The target was the Activator of Hsp90 ATPase homologue 1/2-like C-terminal domain-containing protein from Bdellovibrio.

Target sequence: MKDSIELSINLKASSGWIWNALTDRGELENWWSESVVLEPKVGGAFKEPWMDDEGDKQMASGKVVKLKKEQFITFTWREKSWPKTAVTECTFTIEDTGKERVLTLEHSGWDTLPAEIRAKTIKDFKVGWGYHLKELKSYLDD

Starting antibody Fv, with heavy and light chains each numbered sequentially: VH: QVQLVQSGAEVKKPGASVKVSCKAFGYTITQFPMHWVRQAPGQGLEWVGWIRGKSGRTNYAQKFQGRVTMTRDTSISTAYMELSRLRSDDTAVYYCARDAHWTGALGIWGQGTMVTVSS VL: DIQMTQSPSSVSASVGDRVTIACRASESVDNFVNWYQQRPGKAPQLLIYAADYLKSGVPSRFSGSGSGTDFTLTINSLQPEDFATYYCQQNYRYRNTFGGGTKLEIK

Here is the predicted structure of the unmutated complex.
């Protein structure tokens, strides 16, 4: 029940521009990460490598499980430091209300994480997604 | 370990330009935005702007529009800030700082570069 | 640009004291406020991000709170190494701004 992150933003951009921002590598650099890849096809790669402040290499990775162009994309998410059985799932959904588009991020599957890190990890991801979605809105509304 | 090492102190005359460098160790500068922040003697911190490491896209504080240029050379993992038409009130320590993954907060800072503008 | 107003500009306190520093934004910045510590002659260091999240390695005597326009940094049971200058910063908009700073001095 409370194991799901759900965040929404209202966007002036068309569904096509939003889709580009989610799936084009040159667009992703402007709001998410210089290194993130999200290939918009079933079985497509999700990858986000980075070097943390301690100098250790980190990696988030997964695969696209389903999509419909300009409507939604669902992909899996696991991190290098997580146990092998831990995997979560992200969905971006674009909803066109006529006047604006609503982009919703849902991130679930936190019950696959060890209980001792679950609450903190959900909290950290909620903060991080909040920051990235704010950056996306700023990028697309300009 | 991740660190940022800046170029040495500079003394300049009014009207000149200065270019400060910031070399990144322990990571590739294309991975994170780089910010520049200055601090005049006895004063607070003042954000100058950022440059995105891979695209080179910049964002400058309004006060510095038209006088500041931020660049980077990804082949040597180095960011630059150039400030032109210097005035005495540009005398400050200039810091580079790495934007953090997921938060945008400034978690890693260079040691600072003193720029003195005097006639 | 969003203005960040810190108060007080300075405070004198003793080891063991509790100190609260305030920061006010000229418009809502949601929870996108960070706090930095700067010791004399040193570069700033990040203490708190997203209003109330402690950076890894920061002692638990530091805490942050607030949302919207009003934010506080609290230091419980001051230690000798805490005598420094503290800055808030908003990163809600693409053009960041810092508060004017609060200098914490030994009484």
């Amino acid at each position: 029940m409370k194991d799901s992150i759900e965040l929404s933003i209202n966007l002036k951009a068309s569904s096509g521009w939003i889709w580009n921002a989610l799936t084009d590598r040159g667009e992703l650099e402007n709001w998410w990460s210089e290194s993130v890849v999200l290939e918009p096809k079933v079985g497509g790669a999700f990858k986000e490598p980075w070097m943390d402040d301690e100098g250790d290499k980190q990696m988030a990775s997964g695969k696209v499980v389903k999509l419909k162009k300009e409507q939604f994309i669902t992909f899996t998410w696991r991190e290098k430091s997580w146990p092998k059985t831990a995997v979560t799932e992200c969905t971006f959904t674009i909803e066109d209300t006529g006047k604006e588009r609503v982009l919703t991020l849902e991130h679930s599957g936190w019950d696959t994480l060890p209980a001792e890190i679950r609450a903190k990890t959900i909290k950290d991801f909620k903060v991080g997604w909040g920051y990235h979605l704010k950056e996306l809105k700023s990028y697309l509304d300009d | 370990q991740v660190q940022l090492v800046q170029s040495g102190a500079e003394v300049k005359k009014p009207g000149a330009s200065v270019k400060v460098s910031c070399k990144a160790f322990g990571y590739t500068i294309t991975q994170f935005p780089m910010h520049w922040v200055r601090q005049a003697p006895g004063q607070g911190l003042e954000w100058v702007g950022w440059i995105r490491g891979k695209s080179g896209r910049t964002n400058y504080a309004q006060k510095f529009q038209g006088r500041v240029t931020m660049t980077r050379d990804t082949s040597i993992s180095t960011a630059y800030m150039e400030l032109s038409r210097l005035r005495s009130d540009d005398t400050a320590v200039y810091y580079c700082a790495r934007d953090a993954h997921w938060t945008g907060a400034l978690g890693i800072w260079g040691q600072g570069t003193m720029v003195t503008v005097s006639s | 640009d969003i203005q960040m107003t810190q108060s007080p500009s300075s405070v004198s306190a003793s080891v063991g004291d509790r100190v609260t520093i305030a920061c006010r934004a000229s418009e809502s910045v949601d929870n996108f406020v960070n706090w930095y510590q700067q010791r004399p002659g040193k570069a700033p260091q990040l203490l708190i991000y997203a209003a109330d999240y402690l950076k890894s390695g920061v002692p638990s005597r530091f805490s942050g709170s607030g949302s919207g326009t009003d934010f506080t940094l609290t230091i419980n049971s001051l230690q000798p190494e805490d005598f420094a200058t503290y800055y808030c910063q908003q990163n809600y908009r693409y053009r960041n701004t810092f508060g004017g700073g609060t200098k914490l001095e030994i009484k």

All structures and binding effects described here are model predictions, and experiments might show something different.

## Round 1: light Y53N

The substitution Y53N, in light CDR-L2, was predicted to improve binding over the starting design. Light Tyr53 had lain against target Lys123 and Val127 and hydrogen-bonded to the Lys123 backbone. The smaller asparagine only grazed these residues and target Asp124, but neighboring light Asp52 gained a salt bridge with Lys123. Farther away, heavy Arg57 gained a hydrogen bond to the backbone of target Asn30.

Removing the ring may have let the charged pair meet, so a substitution's neighbors deserve as much attention as its own contacts. This variant became the current lead.

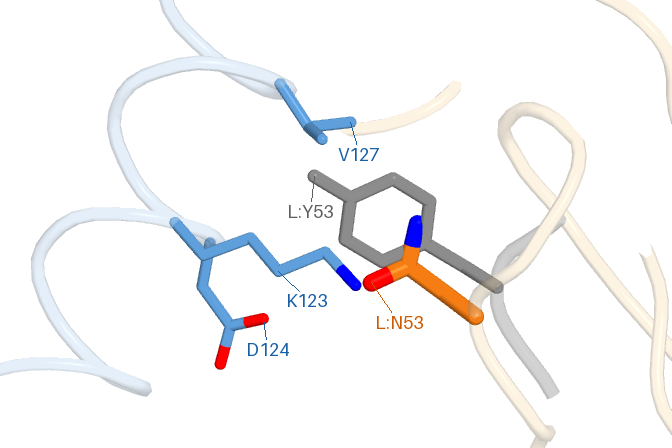
Light Y53N beside target Lys123, Asp124 and Val127, with the old side chain in gray, the new one in orange and target residues in blue. Only one of the repeated predictions is pictured each time, with dashes for its possible hydrogen bonds; some don't hold up in repeat predictions, and the text doesn't count them.

## Round 2: heavy W102A

Predicted binding was stronger with W102A in heavy CDR-H3. The tryptophan had pressed against target Trp77, Phe125, Gly128, Trp129 and His132, whereas alanine made only faint contact with Val127, Gly128, Tyr131 and His132. At target Glu34, heavy Pro33 gained packing and heavy Gly53 lost a backbone hydrogen bond.

Losing so much aromatic contact would usually be costly, and the contacts alone did not explain the gain. One possibility is that the bulky indole kept the surrounding loops from settling against the target. Alanine was carried forward.

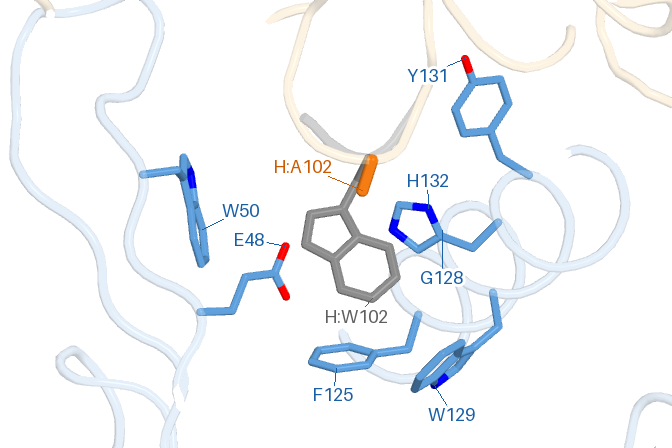
Heavy W102A among target residues including Phe125, Gly128, Trp129, Tyr131 and His132.

## Round 3: heavy Q31L

The calculation disfavored Q31L in heavy CDR-H1. Glutamine had hydrogen-bonded to the backbone of target Met51, while leucine, with no polar side-chain atoms, could only rest against that residue. Heavy Phe32 also lost its packing with target Trp50. Around target Glu34, heavy Arg52 traded a salt bridge for simple packing, heavy Pro33 lost contact, and heavy Gly53 and Lys54 gained backbone hydrogen bonds.

The glutamine amide probably helped hold the loop against this target strand, something a hydrophobic side chain of similar size did less well. The current lead kept Gln31.

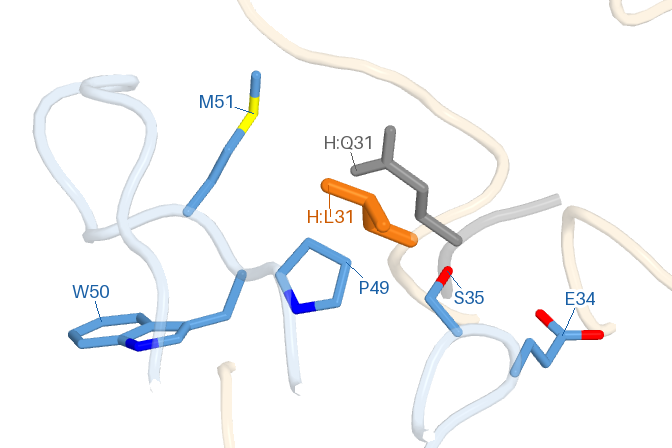
Heavy Q31L with target Glu34, Ser35, Pro49, Trp50 and Met51.

## Round 4: heavy R52N

R52N, in heavy CDR-H2, had a strongly negative predicted effect. Arginine had formed salt bridges with target Glu34 and Glu135, hydrogen-bonded to the backbones of Glu29 and Asn30, and leaned on Asn30. Asparagine scarcely reached Glu29. The losses spread into CDR-H1, where heavy Gln31, Phe32 and Pro33 gave up their respective interactions with target Met51, Trp50 and Glu34.

A long, positive side chain can link carboxylates and backbone carbonyls at once, and a short, neutral amide apparently could not stand in for it. Arg52 was retained.

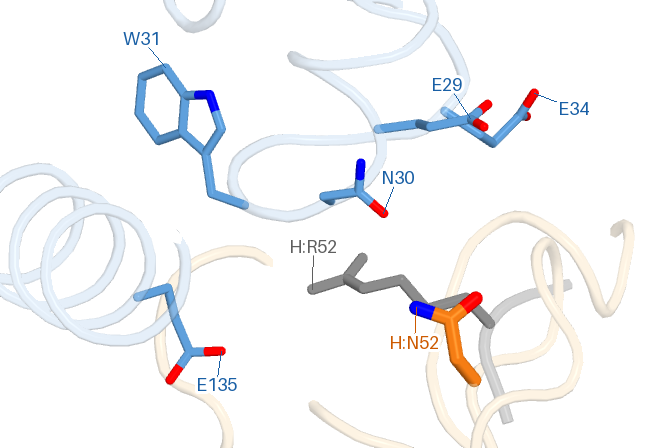
Heavy R52N with target Glu29, Asn30, Trp31, Glu34 and Glu135.

## Round 5: heavy D99E

D99E, in heavy CDR-H3, was favored by the calculation. Aspartate had made no stable contact with the target, but glutamate, longer by one methylene, hydrogen-bonded to target Tyr131. Packing was lost between heavy Pro33 and target Glu34, and between heavy His101 and target Glu48.

Since the charge was unchanged, the gain could have come from the new bond or from removing a poorly placed aspartate. This comparison could not separate the two. Glu99 entered the current lead.

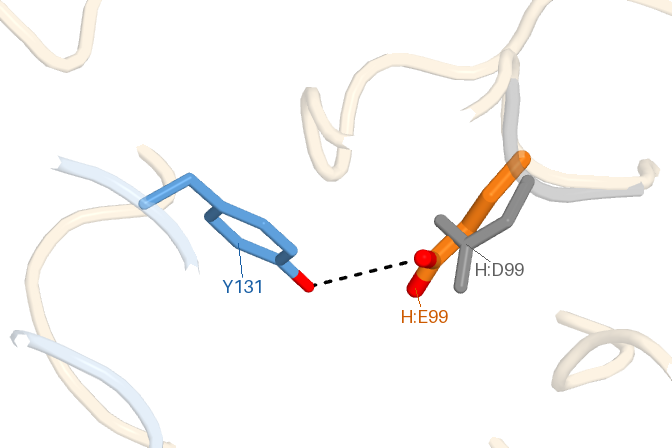
Heavy D99E beside target Tyr131.

## Round 6: heavy G53S

Predicted binding stayed about the same with G53S in heavy CDR-H2. Glycine had only skimmed target Glu29. Serine bonded to target Glu34 through its backbone, and heavy Lys54 gained a hydrogen bond to the Glu34 backbone. Such bonds often replace similar ones to water, which may be why they brought no clear advantage. The substitution was set aside.

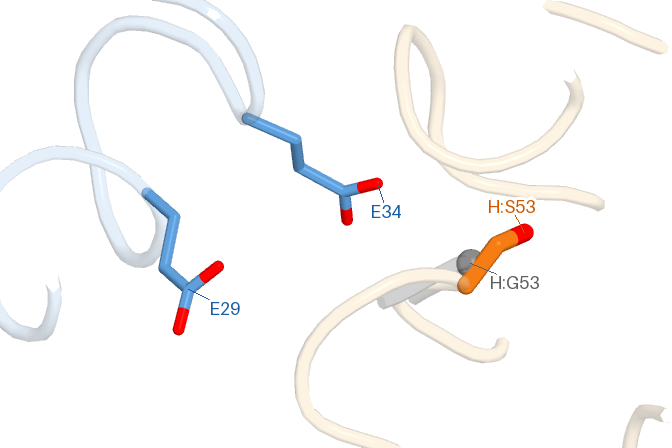
Heavy G53S with target Glu29 and Glu34.

## Round 7: heavy S55R and A100T

Together, S55R in heavy CDR-H2 and A100T in heavy CDR-H3 had a positive predicted effect. Heavy Arg55 kept serine's backbone hydrogen bond to target Glu29 but exchanged the side-chain bond for packing. Heavy Thr100 both hydrogen-bonded to and nestled against target Asp53, which alanine had hardly reached. Heavy Gln31 also gained a hydrogen bond to target Ser35 and contact with Trp50, while heavy Lys54 lost its packing with target Glu29.

Positive charge near an acidic helix and a hydroxyl beside a carboxylate were both plausible benefits, but neither substitution was tested alone. Both were carried forward.

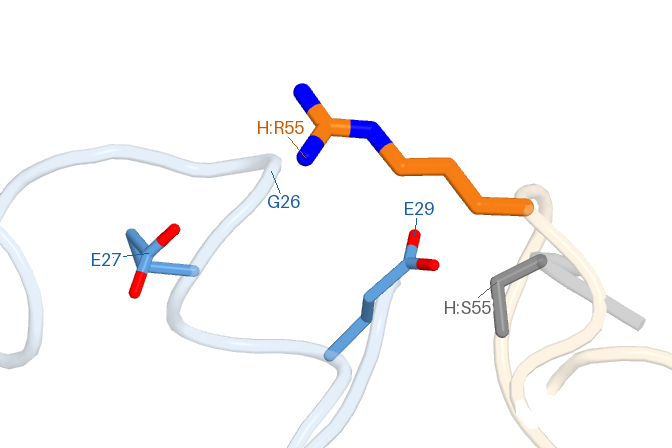
Heavy S55R with target Gly26, Glu27 and Glu29.

## Round 8: heavy R55Q

The predicted effect of heavy R55Q was roughly neutral. Glutamine preserved the backbone bond and packing with target Glu29 and added hydrogen bonds to that residue and to the backbone of target Gly26. Heavy Thr30, however, lost its hydrogen bond to target Glu34. An uncharged side chain doing about as well suggested that this CDR-H2 position did not require a positive charge. The current lead kept Arg55.

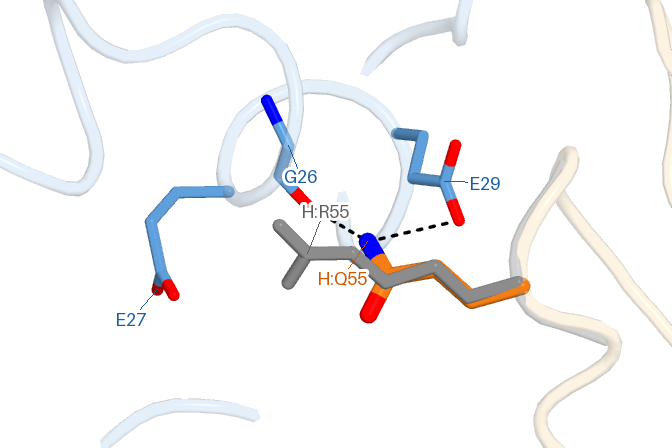
Heavy R55Q with target Gly26, Glu27 and Glu29.

## Round 9: light S56Y

S56Y, in light CDR-L2, was neither favored nor disfavored by the calculation. Tyrosine lay against target Glu54, where serine had made only marginal contact. Covering part of a charged loop residue with an aromatic ring probably offered little hydrophobic benefit, and serine stayed.

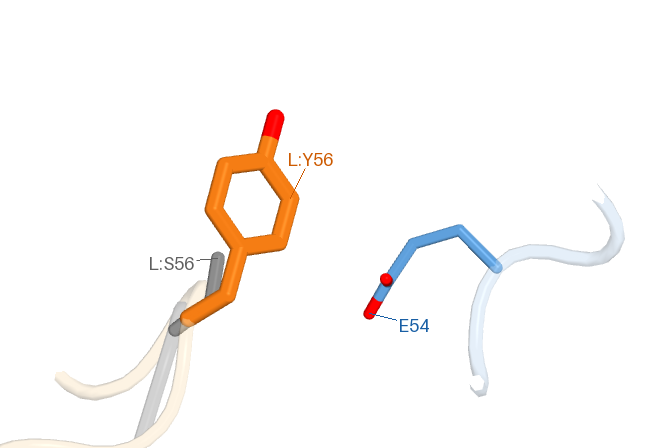
Light S56Y beside target Glu54.

## Round 10: heavy G26S

G26S, in heavy CDR-H1, left predicted binding essentially unchanged. Glycine and serine alike sat at the limit of contact with target Met51, although heavy Val2 picked up packing against target Asp53. The position seemed too peripheral for a small side chain to matter, and the substitution was not kept.

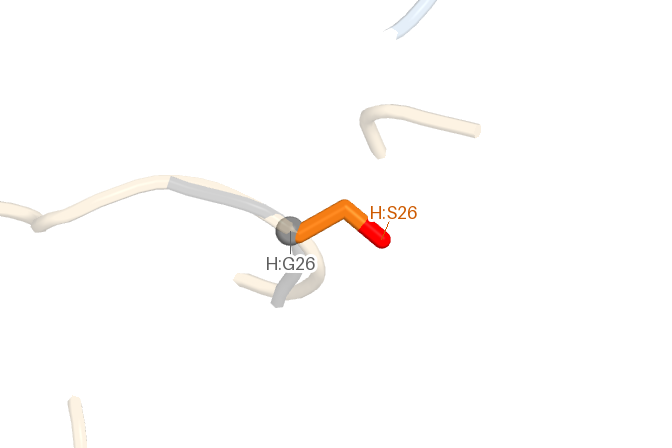
Heavy G26S, with no target residue near enough to be drawn.

## Round 11: heavy E99V

With E99V in heavy CDR-H3, predicted binding was about as strong as in the current lead. Valine gave up the hydrogen bond to target Tyr131 and only brushed Asp53. Elsewhere, the backbone of heavy Lys54 bonded to target Glu34, and light Tyr94 bonded to the backbone of target Tyr139.

The Tyr131 bond therefore appeared dispensable. Either the new bonds compensated for it, or round 5 owed more to removing aspartate than to adding glutamate. Glu99 remained in place.

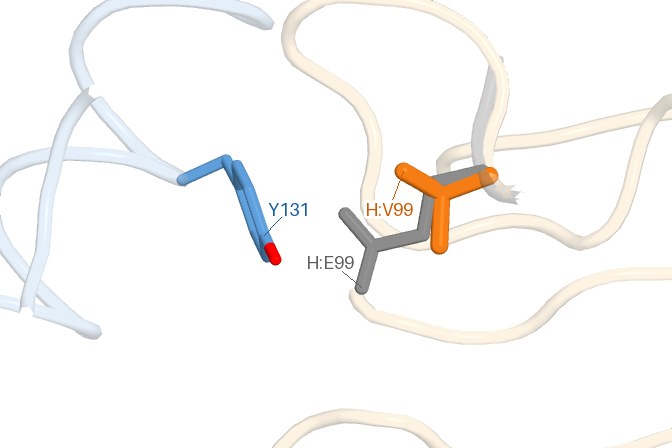
Heavy E99V beside target Tyr131.

## Round 12: light Y49V

The light framework substitution Y49V made no clear difference to predicted binding. Tyrosine had rested on target Val127, and the shorter valine nearly lost that contact, while heavy Lys54 gained a backbone hydrogen bond to target Glu34. The ring's contribution was presumably modest or easily offset. The current lead retained tyrosine.

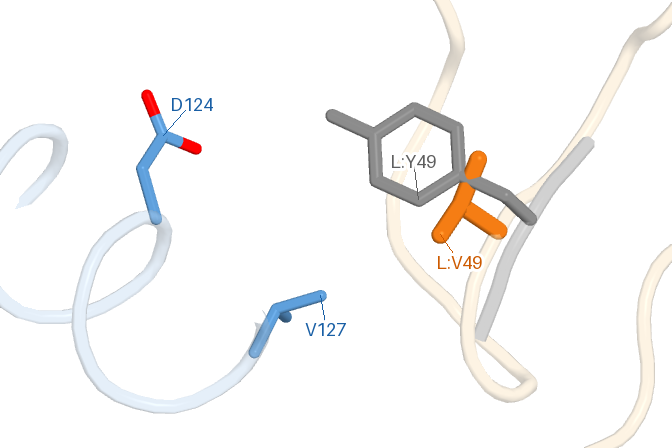
Light Y49V with target Asp124 and Val127.

## Round 13: heavy G104N and G107R

Combining G104N and G107R in heavy CDR-H3 was predicted to impair binding severely. Each new side chain made more contact than the glycine it replaced: heavy Asn104 packed against target Tyr131, and heavy Arg107 lay against target Asp53 and formed a salt bridge with it. Yet heavy Gln31 lost its hydrogen bonds to target Ser35 and the Met51 backbone, along with its packing against Trp50.

Glycine allows tight spacing and unusual backbone angles, so larger residues may have reshaped CDR-H3 and displaced CDR-H1. Either substitution or both could have been responsible, and neither was kept.

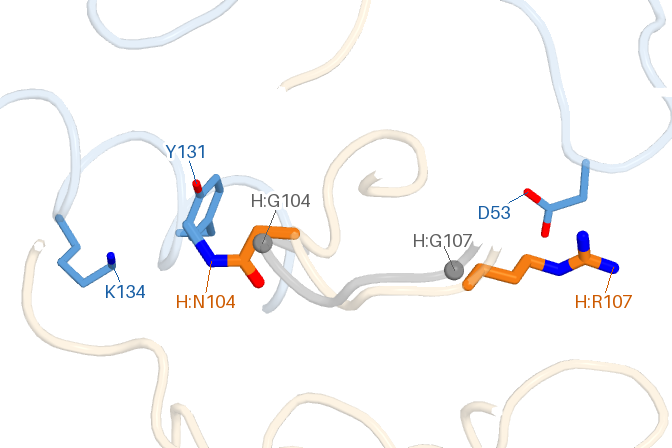
Heavy G104N and G107R with target Asp53, Tyr131 and Lys134.

## Round 14: heavy R55K

The calculation showed no real preference between heavy R55K and the current lead. Lysine maintained the backbone bond and packing with target Glu29 and added a hydrogen bond to the backbone of target Gly26. Arginine, glutamine and lysine thus seemed interchangeable here, perhaps because all were long enough to lie along Glu29. Arginine was left in place.

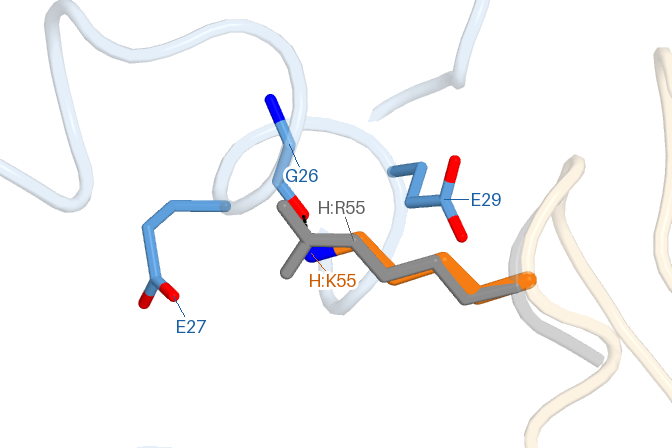
Heavy R55K with target Gly26, Glu27 and Glu29.

## Round 15: heavy G26A and light N53P

Pairing heavy G26A in CDR-H1 with light N53P in CDR-L2 had no appreciable predicted effect. Like the residues they replaced, heavy Ala26 only grazed target Met51, and light Pro53 only grazed target Lys123 and Val127. Although opposing effects could have canceled, this fitted the idea that round 1 depended on removing tyrosine more than on adding an amide. Neither substitution was adopted.

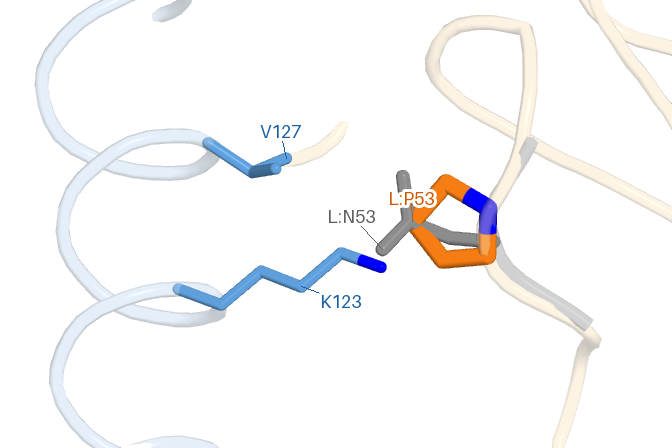
Light N53P with target Lys123 and Val127.

## The best design and what the predictions favored

The best design overall was the lead from round 7, carrying light Y53N and heavy S55R, D99E, A100T and W102A. Its predicted binding was far stronger than that of the starting design, and its interface was modeled with confidence.

Final sequence: VH: QVQLVQSGAEVKKPGASVKVSCKAFGYTITQFPMHWVRQAPGQGLEWVGWIRGKRGRTNYAQKFQGRVTMTRDTSISTAYMELSRLRSDDTAVYYCARETHATGALGIWGQGTMVTVSS VL: DIQMTQSPSSVSASVGDRVTIACRASESVDNFVNWYQQRPGKAPQLLIYAADNLKSGVPSRFSGSGSGTDFTLTINSLQPEDFATYYCQQNYRYRNTFGGGTKLEIK

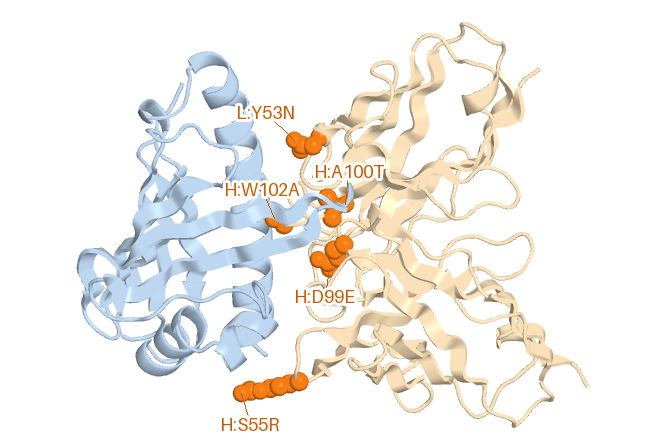
The whole final complex, with the target in pale blue, the binder in pale orange and side chains that differ from the start as orange spheres.

The predictions favored a binder that met this target's acidic residues and exposed backbone with positive charges and hydrogen-bond donors. The clearest cases were arginine at heavy 52, spanning target Glu29, Asn30 and Glu135, and glutamine at heavy 31, engaging target Ser35 and the strand from Pro49 to Met51. Heavy Arg98, heavy Thr100 and light Lys55 surrounded target Asp53, heavy Lys54 paired with target Glu34, and light Phe32 covered the target helix at Gly130, Tyr131 and Lys134, though none of these was tested alone.

Along that helix, the calculation preferred less bulk at two positions: alanine at heavy 102, and asparagine or apparently proline at light 53. It accepted glutamate or valine at heavy 99, and long polar side chains, positive or neutral, at heavy 55.

The predictions argued against large aromatics at heavy 102 and light 53, aspartate at heavy 99, leucine at heavy 31, a short neutral residue at heavy 52, and larger residues in place of both heavy Gly104 and Gly107. Every round that weakened predicted binding had broken the bond from heavy Gln31 to the target Met51 backbone, which suggested that preserving this anchor mattered more than adding contacts elsewhere.